# Fitting an antibody to a bacterial PUA domain

The surface this antibody covers includes the side of a helix, neighbouring strands and loops rich in charged and polar residues, and the hydrophobic end of the chain. It belongs to a bacterial PUA domain-containing protein, and the binder is an Fv, a pair of heavy and light variable domains.

Target sequence: MPKKGLAARERWIAFGTKPKGRISVDDGAKEALLNGKSLLSVGITVLEGNFETGDIVSVIDRESSEFARGKAGLSSKQLDKVKGSRYDKEIIHRDNIVIL

Starting antibody: VH: DVQLQESGPSLVKPSQTLSLTCSVTGDSVTSNAWSWIRKFPGNRLEYMGYVIRSGAIVYNPSLKSRISITRDTSKNQYYLDLNSVTTEDTATYYCANKNKGYWGQGTLVTVSA VL: DIVLTQSPATLSVTPGNSVSLSCRASQSVDWSLHWYQQKSHESPRLLIKFVKNLKSGIPSRFSGSGSGTDFTLSINSVETEDFGMYFCQQTDDDSFTFGGGTKLEIK

All structures and binding outcomes here are predictions from modelled complexes, with nothing measured. Numbering runs sequentially along each chain, without a standard antibody scheme. Each variant is built on and compared with the parent sequence, meaning the best design so far.

## Heavy CDR-H2 and the target's helix and tail

Binding-wise, the heavy Y50V variant is predicted to be severely impaired. Heavy Tyr50 rests against target Phe15, and with valine there the antibody has no reliable modelled position. A short, branched side chain probably cannot replace the reach and broad face of the ring.

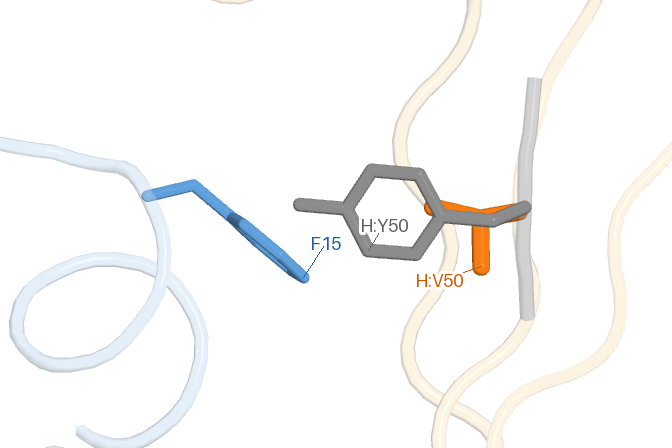
Heavy Y50V beside target Phe15, with the old side chain gray, the new one orange and target residues blue. Each close-up shows one of several predicted models, with close polar atoms joined by dashes; the text counts only contacts that most of the models share.

The sequence containing heavy I52T and light F50G is expected to bind far more loosely. Heavy Ile52 touches target Phe15 and Leu100, while light Phe50 covers target Arg22, Ile60 and Glu66. The variant yields no trustworthy complex. Both mutations remove hydrophobic surface, and either could be responsible.

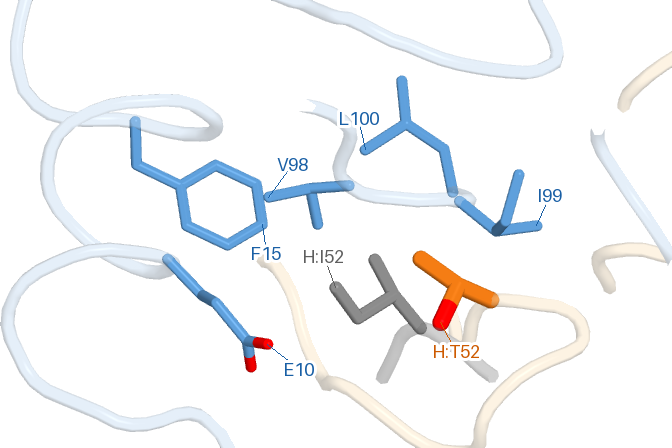
Heavy I52T with target Glu10, Phe15, Ile99 and Leu100.

Adding heavy R53W should make binding much weaker. Heavy Arg53 hydrogen-bonds to the backbone of target Leu34 and lies along target Ile99. With tryptophan the placement becomes uncertain, perhaps because a rigid double ring cannot follow the path of a slender, flexible arginine.

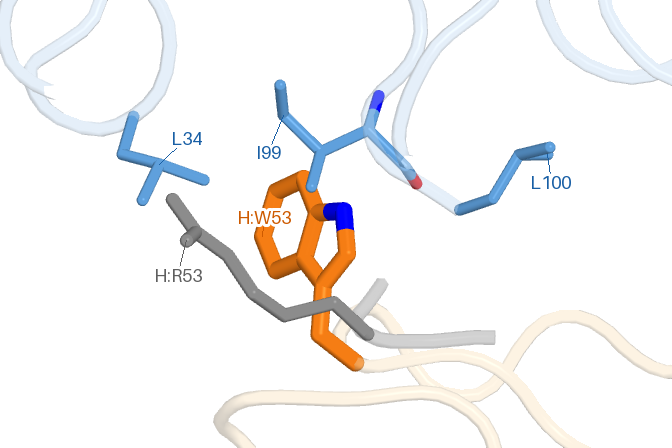
Heavy R53W, laid onto the parent's pose, with target Leu34, Ile99 and Leu100.

## Heavy CDR-H3 and light CDR-L2

The variant with heavy K98R and light F50I shows improved predicted binding and becomes the parent sequence. Heavy Lys98 has no stable partner, whereas arginine forms a salt bridge with target Glu66, despite nearing the positive target Arg69. Light Ile50 keeps only Ile60 from the phenylalanine's target contacts, and light Trp31 leaves target Lys20 and Gly21. The salt bridge is a plausible source of the gain, but the mutations are not tested separately.

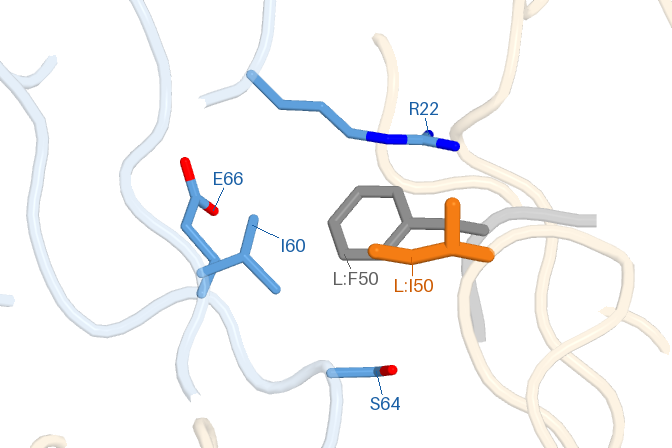
Light F50I with target Arg22, Ile60, Ser64 and Glu66.

## Along the heavy-chain loops

The sequence containing heavy I57T is predicted to bind about as tightly as its parent, which stays in place. This position hydrogen-bonds to target Arg11 through its backbone, which threonine does equally well. Light Asp30 also picks up a contact with target Lys18, to no evident benefit.

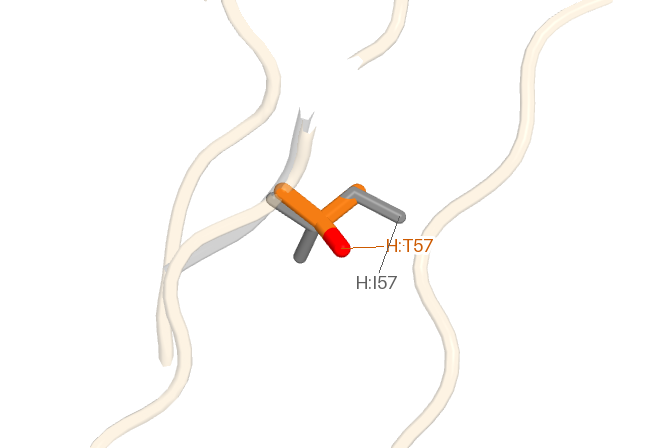
Heavy I57T, with no target residue close enough to be drawn.

Adding heavy N32H and R98N should weaken binding greatly. Heavy residue 32 only grazes target Leu100 in either form, but the shorter, neutral heavy Asn98 loses the salt bridge to target Glu66. That loss is the likelier cause, though the histidine may contribute.

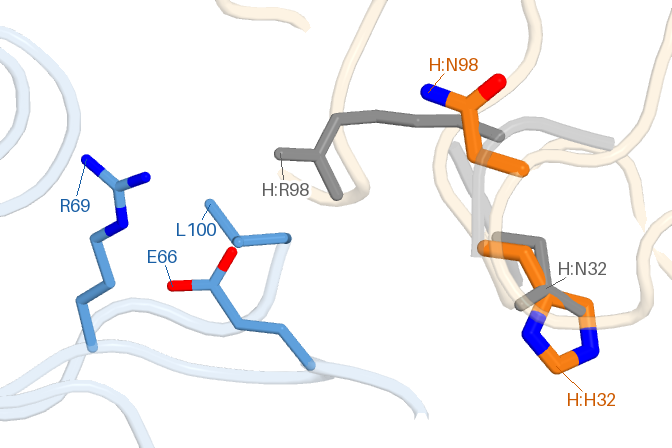
Heavy R98N and N32H with target Glu66, Arg69 and Leu100.

Binding-wise, heavy A56L is computed to change little, and it is not kept. Alanine touches target Phe15, and leucine also reaches target Glu10 and Arg11. There is evidently room, but these charged neighbours may offer a hydrophobic side chain little reward.

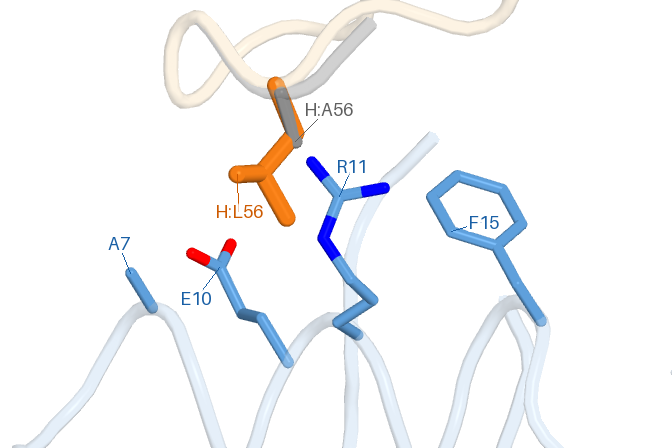
Heavy A56L with target Ala7, Glu10, Arg11 and Phe15.

The sequence containing heavy I52T and S54N is expected to bind much more loosely. In the parent, heavy Ile52 sits against target Phe15 and Leu100, and heavy Ser54 hydrogen-bonds to target Glu10. The variant cannot be placed with confidence. Both variants carrying I52T fare badly, suggesting that a polar group suits this oily spot poorly, although each has a second mutation.

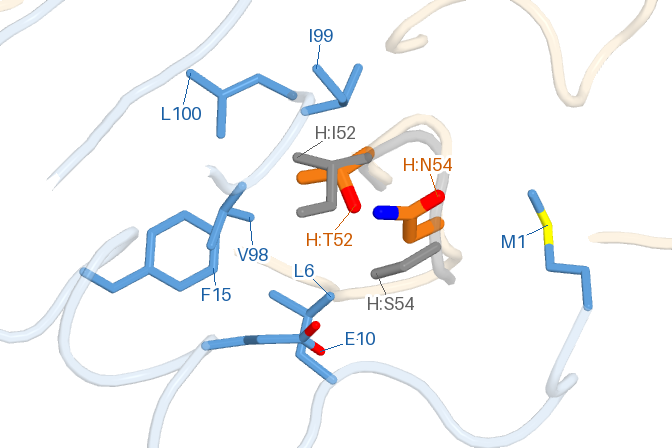
Heavy I52T and S54N with target Glu10, Phe15, Ile99 and Leu100.

## The target's Glu63 to Glu66 loop and the light-chain edge

Adding heavy N99Y and light K49N should make binding far weaker. The backbone of heavy Asn99 hydrogen-bonds to target Ser65, and light Lys49, a framework residue, lies against target Ser64 and Ser65. No dependable arrangement emerges for the variant. Tyrosine may crowd this loop, or asparagine may fall short of it.

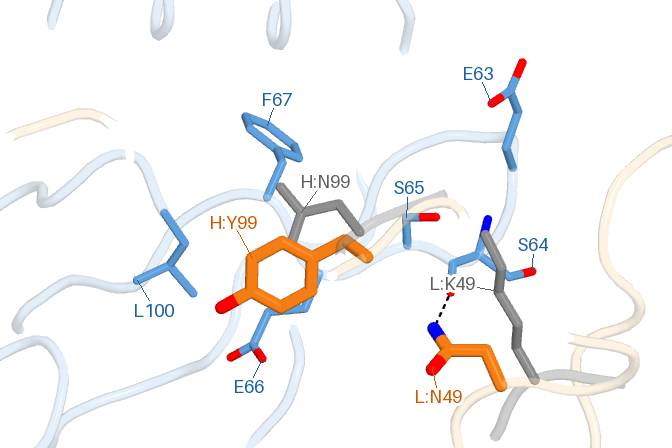
Heavy N99Y and light K49N with target Glu63, Ser64, Ser65 and Glu66.

For heavy I57M with light D92S, predicted binding is essentially unchanged, so the parent stands. Methionine preserves the backbone bond to target Arg11. Light Ser92 trades the aspartate's salt bridge with target Lys18 for a hydrogen bond, and heavy Lys100 moves away from both target Glu63 and Lys30. Neither lost salt bridge appears essential.

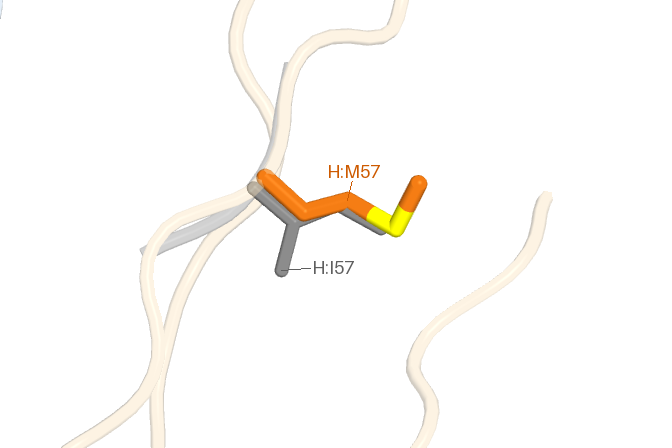
Heavy I57M, with no target residue near enough to show.

The sequence containing heavy N99K and light I50Q is modelled as binding more loosely. Heavy Lys99 keeps the backbone bond to target Ser65 and reaches target Phe67 and the Leu100 backbone. Light Gln50 leaves target Ile60 to touch Ser64 and hydrogen-bond with Arg22, while heavy Lys100 loses target Glu63. The new polar contacts may not repay the cost of shedding water and giving up hydrophobic contact.

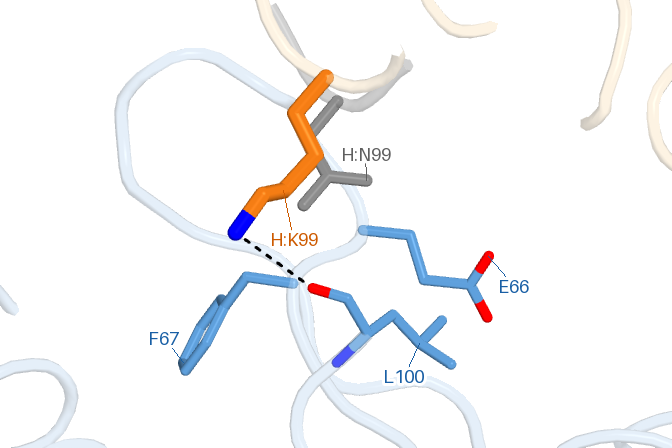
Heavy N99K with target Glu66, Phe67 and Leu100.

Adding light D94A should make little difference to binding, and it is not carried forward. Neither aspartate nor alanine holds a lasting contact with the target here, so removing the charge probably costs little in this parent.

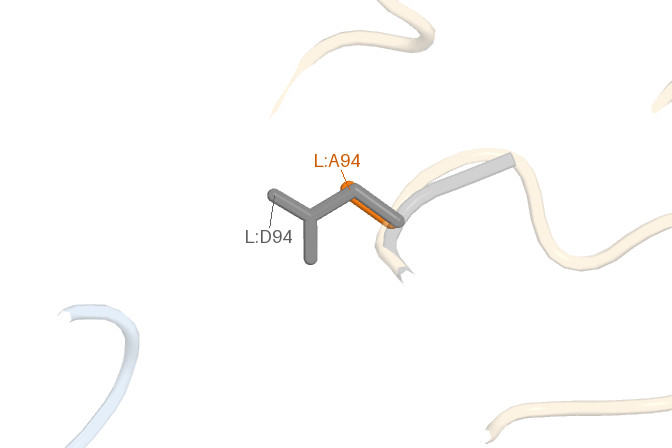
Light D94A, with no target residue within drawing distance.

## Around target Phe15

Binding-wise, the variant with heavy I52L and I57A is predicted to be badly impaired. Heavy Leu52 still touches target Phe15 and Leu100, but heavy Ala57 loses the bond to target Arg11 and only brushes target Pro2, Lys3 and Lys4. Heavy Tyr50 and Ala56 come off target Phe15, with Ala56 now meeting target Leu6, and heavy Ser54 releases target Glu10. The loop seems to shift against the helix, through either leucine's different branching or alanine's small size.

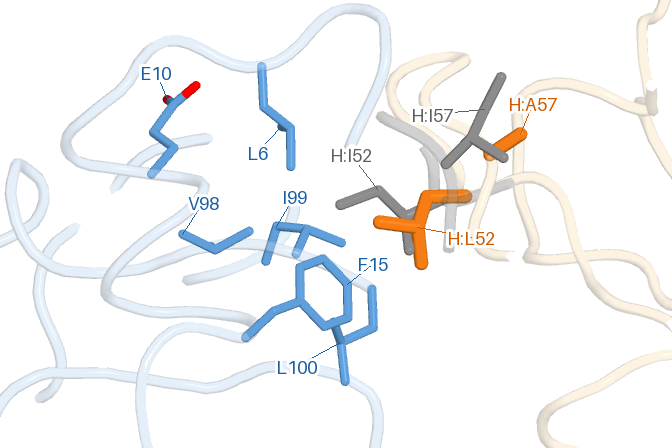
Heavy I52L and I57A with target Leu6, Glu10, Phe15 and Leu100.

The sequence containing heavy V58F is expected to bind more tightly and becomes the parent sequence. Valine and phenylalanine both contact target Phe15, so the partner stays the same. The larger aromatic face probably covers that ring more fully.

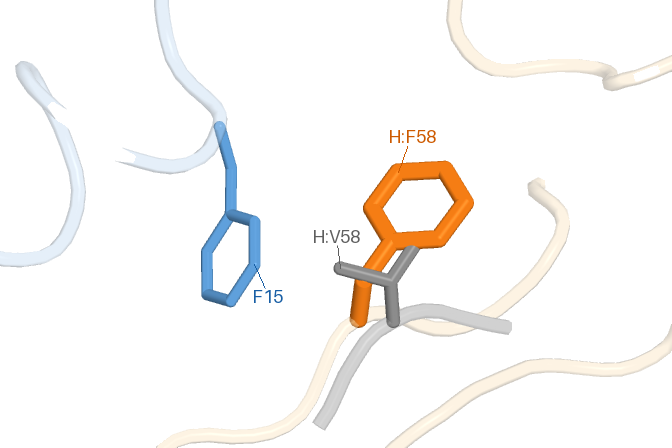
Heavy V58F beside target Phe15.

Adding heavy F58Y should leave binding much the same, so phenylalanine stays. Tyrosine keeps the contact with target Phe15 and its hydroxyl gains no partner, suggesting that the ring is what matters.

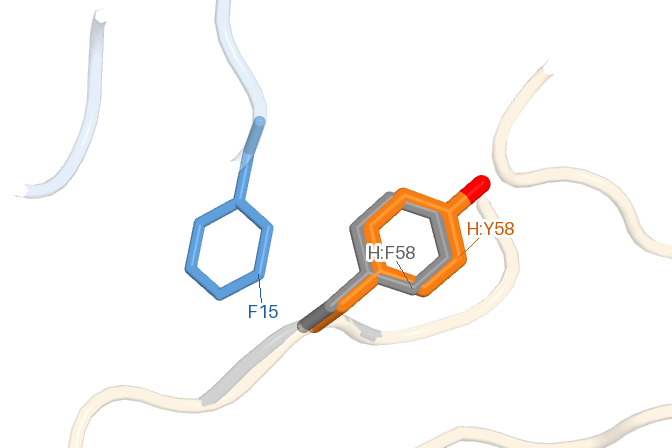
Heavy F58Y beside target Phe15.

## Charged side chains across the interface

The variant with heavy R53M and R98L has sharply impaired predicted binding. In the parent, heavy Arg53 meets target Ile99 and the Leu34 backbone, and heavy Arg98 pairs with target Glu66. The variant has no well-defined binding position. Neither hydrophobic replacement can donate a side-chain hydrogen bond or form a salt bridge, though their separate effects are unknown.

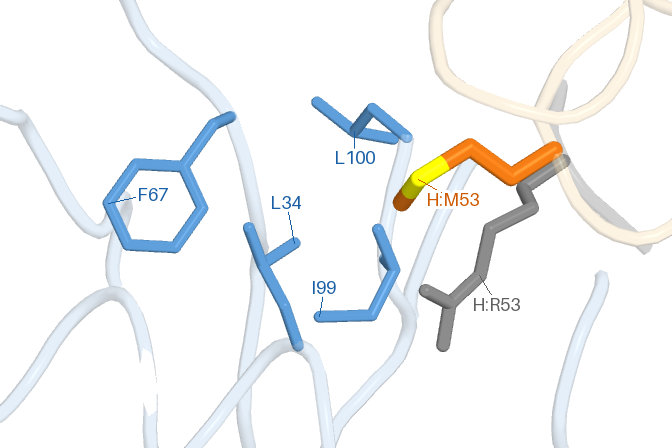
Heavy R53M, laid onto the parent's pose, with target Leu34, Phe67, Ile99 and Leu100.

The sequence containing heavy K100G and light D92L is predicted to bind more tightly, and both mutations are kept. Glycine gives up heavy Lys100's salt bridge with target Glu63, but also ends its proximity to the like-charged target Lys30. Light Leu92 loses the salt bridge yet stays against target Lys18, which light Gln27 and Asp93 now also engage. Heavy Asn99 switches its hydrogen bond from target Ser65 to the Glu66 backbone, and heavy Arg53 releases target Leu34. Reduced repulsion, a more adaptable loop or leucine's fit along the lysine's carbon chain could each contribute.

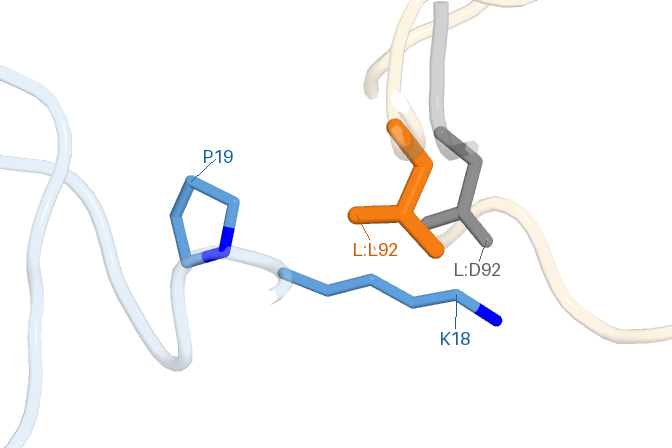
Light D92L with target Lys18 and Pro19.

## What this target wants

The best design carries heavy V58F, K98R and K100G with light F50I and D92L. It is predicted to bind far better than the starting antibody, with a confidently modelled interface.

Final antibody: VH: DVQLQESGPSLVKPSQTLSLTCSVTGDSVTSNAWSWIRKFPGNRLEYMGYVIRSGAIFYNPSLKSRISITRDTSKNQYYLDLNSVTTEDTATYYCANRNGGYWGQGTLVTVSA VL: DIVLTQSPATLSVTPGNSVSLSCRASQSVDWSLHWYQQKSHESPRLLIKIVKNLKSGIPSRFSGSGSGTDFTLSINSVETEDFGMYFCQQTLDDSFTFGGGTKLEIK

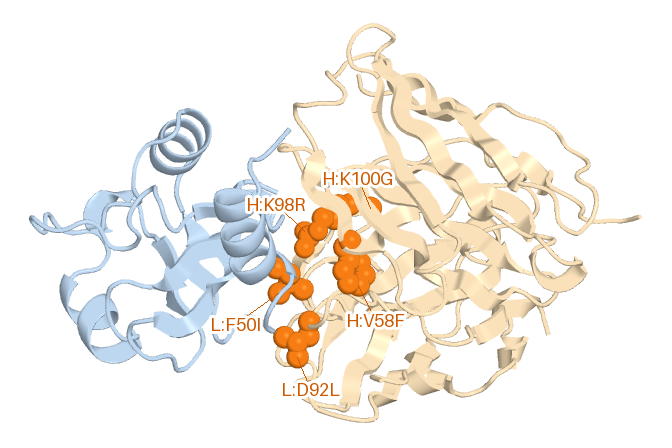
The whole final complex, with the target pale blue, the binder pale orange and side chains that differ from the start as orange spheres.

Above all, the predictions favor a hydrophobic cradle for target Phe15: aromatic rings at heavy 50 and 58, with isoleucine at heavy 52 also reaching target Leu100. Beside it, heavy Ser54 bonds to target Glu10 and the backbone of heavy 57 to target Arg11. Heavy 56 accepts leucine, and heavy 57 threonine or methionine, without gain.

They also favor arginine at heavy 53, against the target's tail, and at heavy 98, paired with target Glu66. Heavy Asn99 and light Lys49 hold the target's Glu63 to Glu66 loop, and a hydrophobic light 50 covers target Ile60. Charge looks dispensable at heavy 100 and light 92, where glycine and leucine do well together. Light Asp94 meets target Phe15 and Arg69 in the final complex, so its earlier tolerance of alanine may no longer hold.

The predictions argue against shrinking heavy Tyr50 or putting tryptophan at heavy 53. On the less direct evidence of paired mutations, they also discourage replacing heavy Ile52, Arg98 or Asn99, and making light 50 tiny or polar.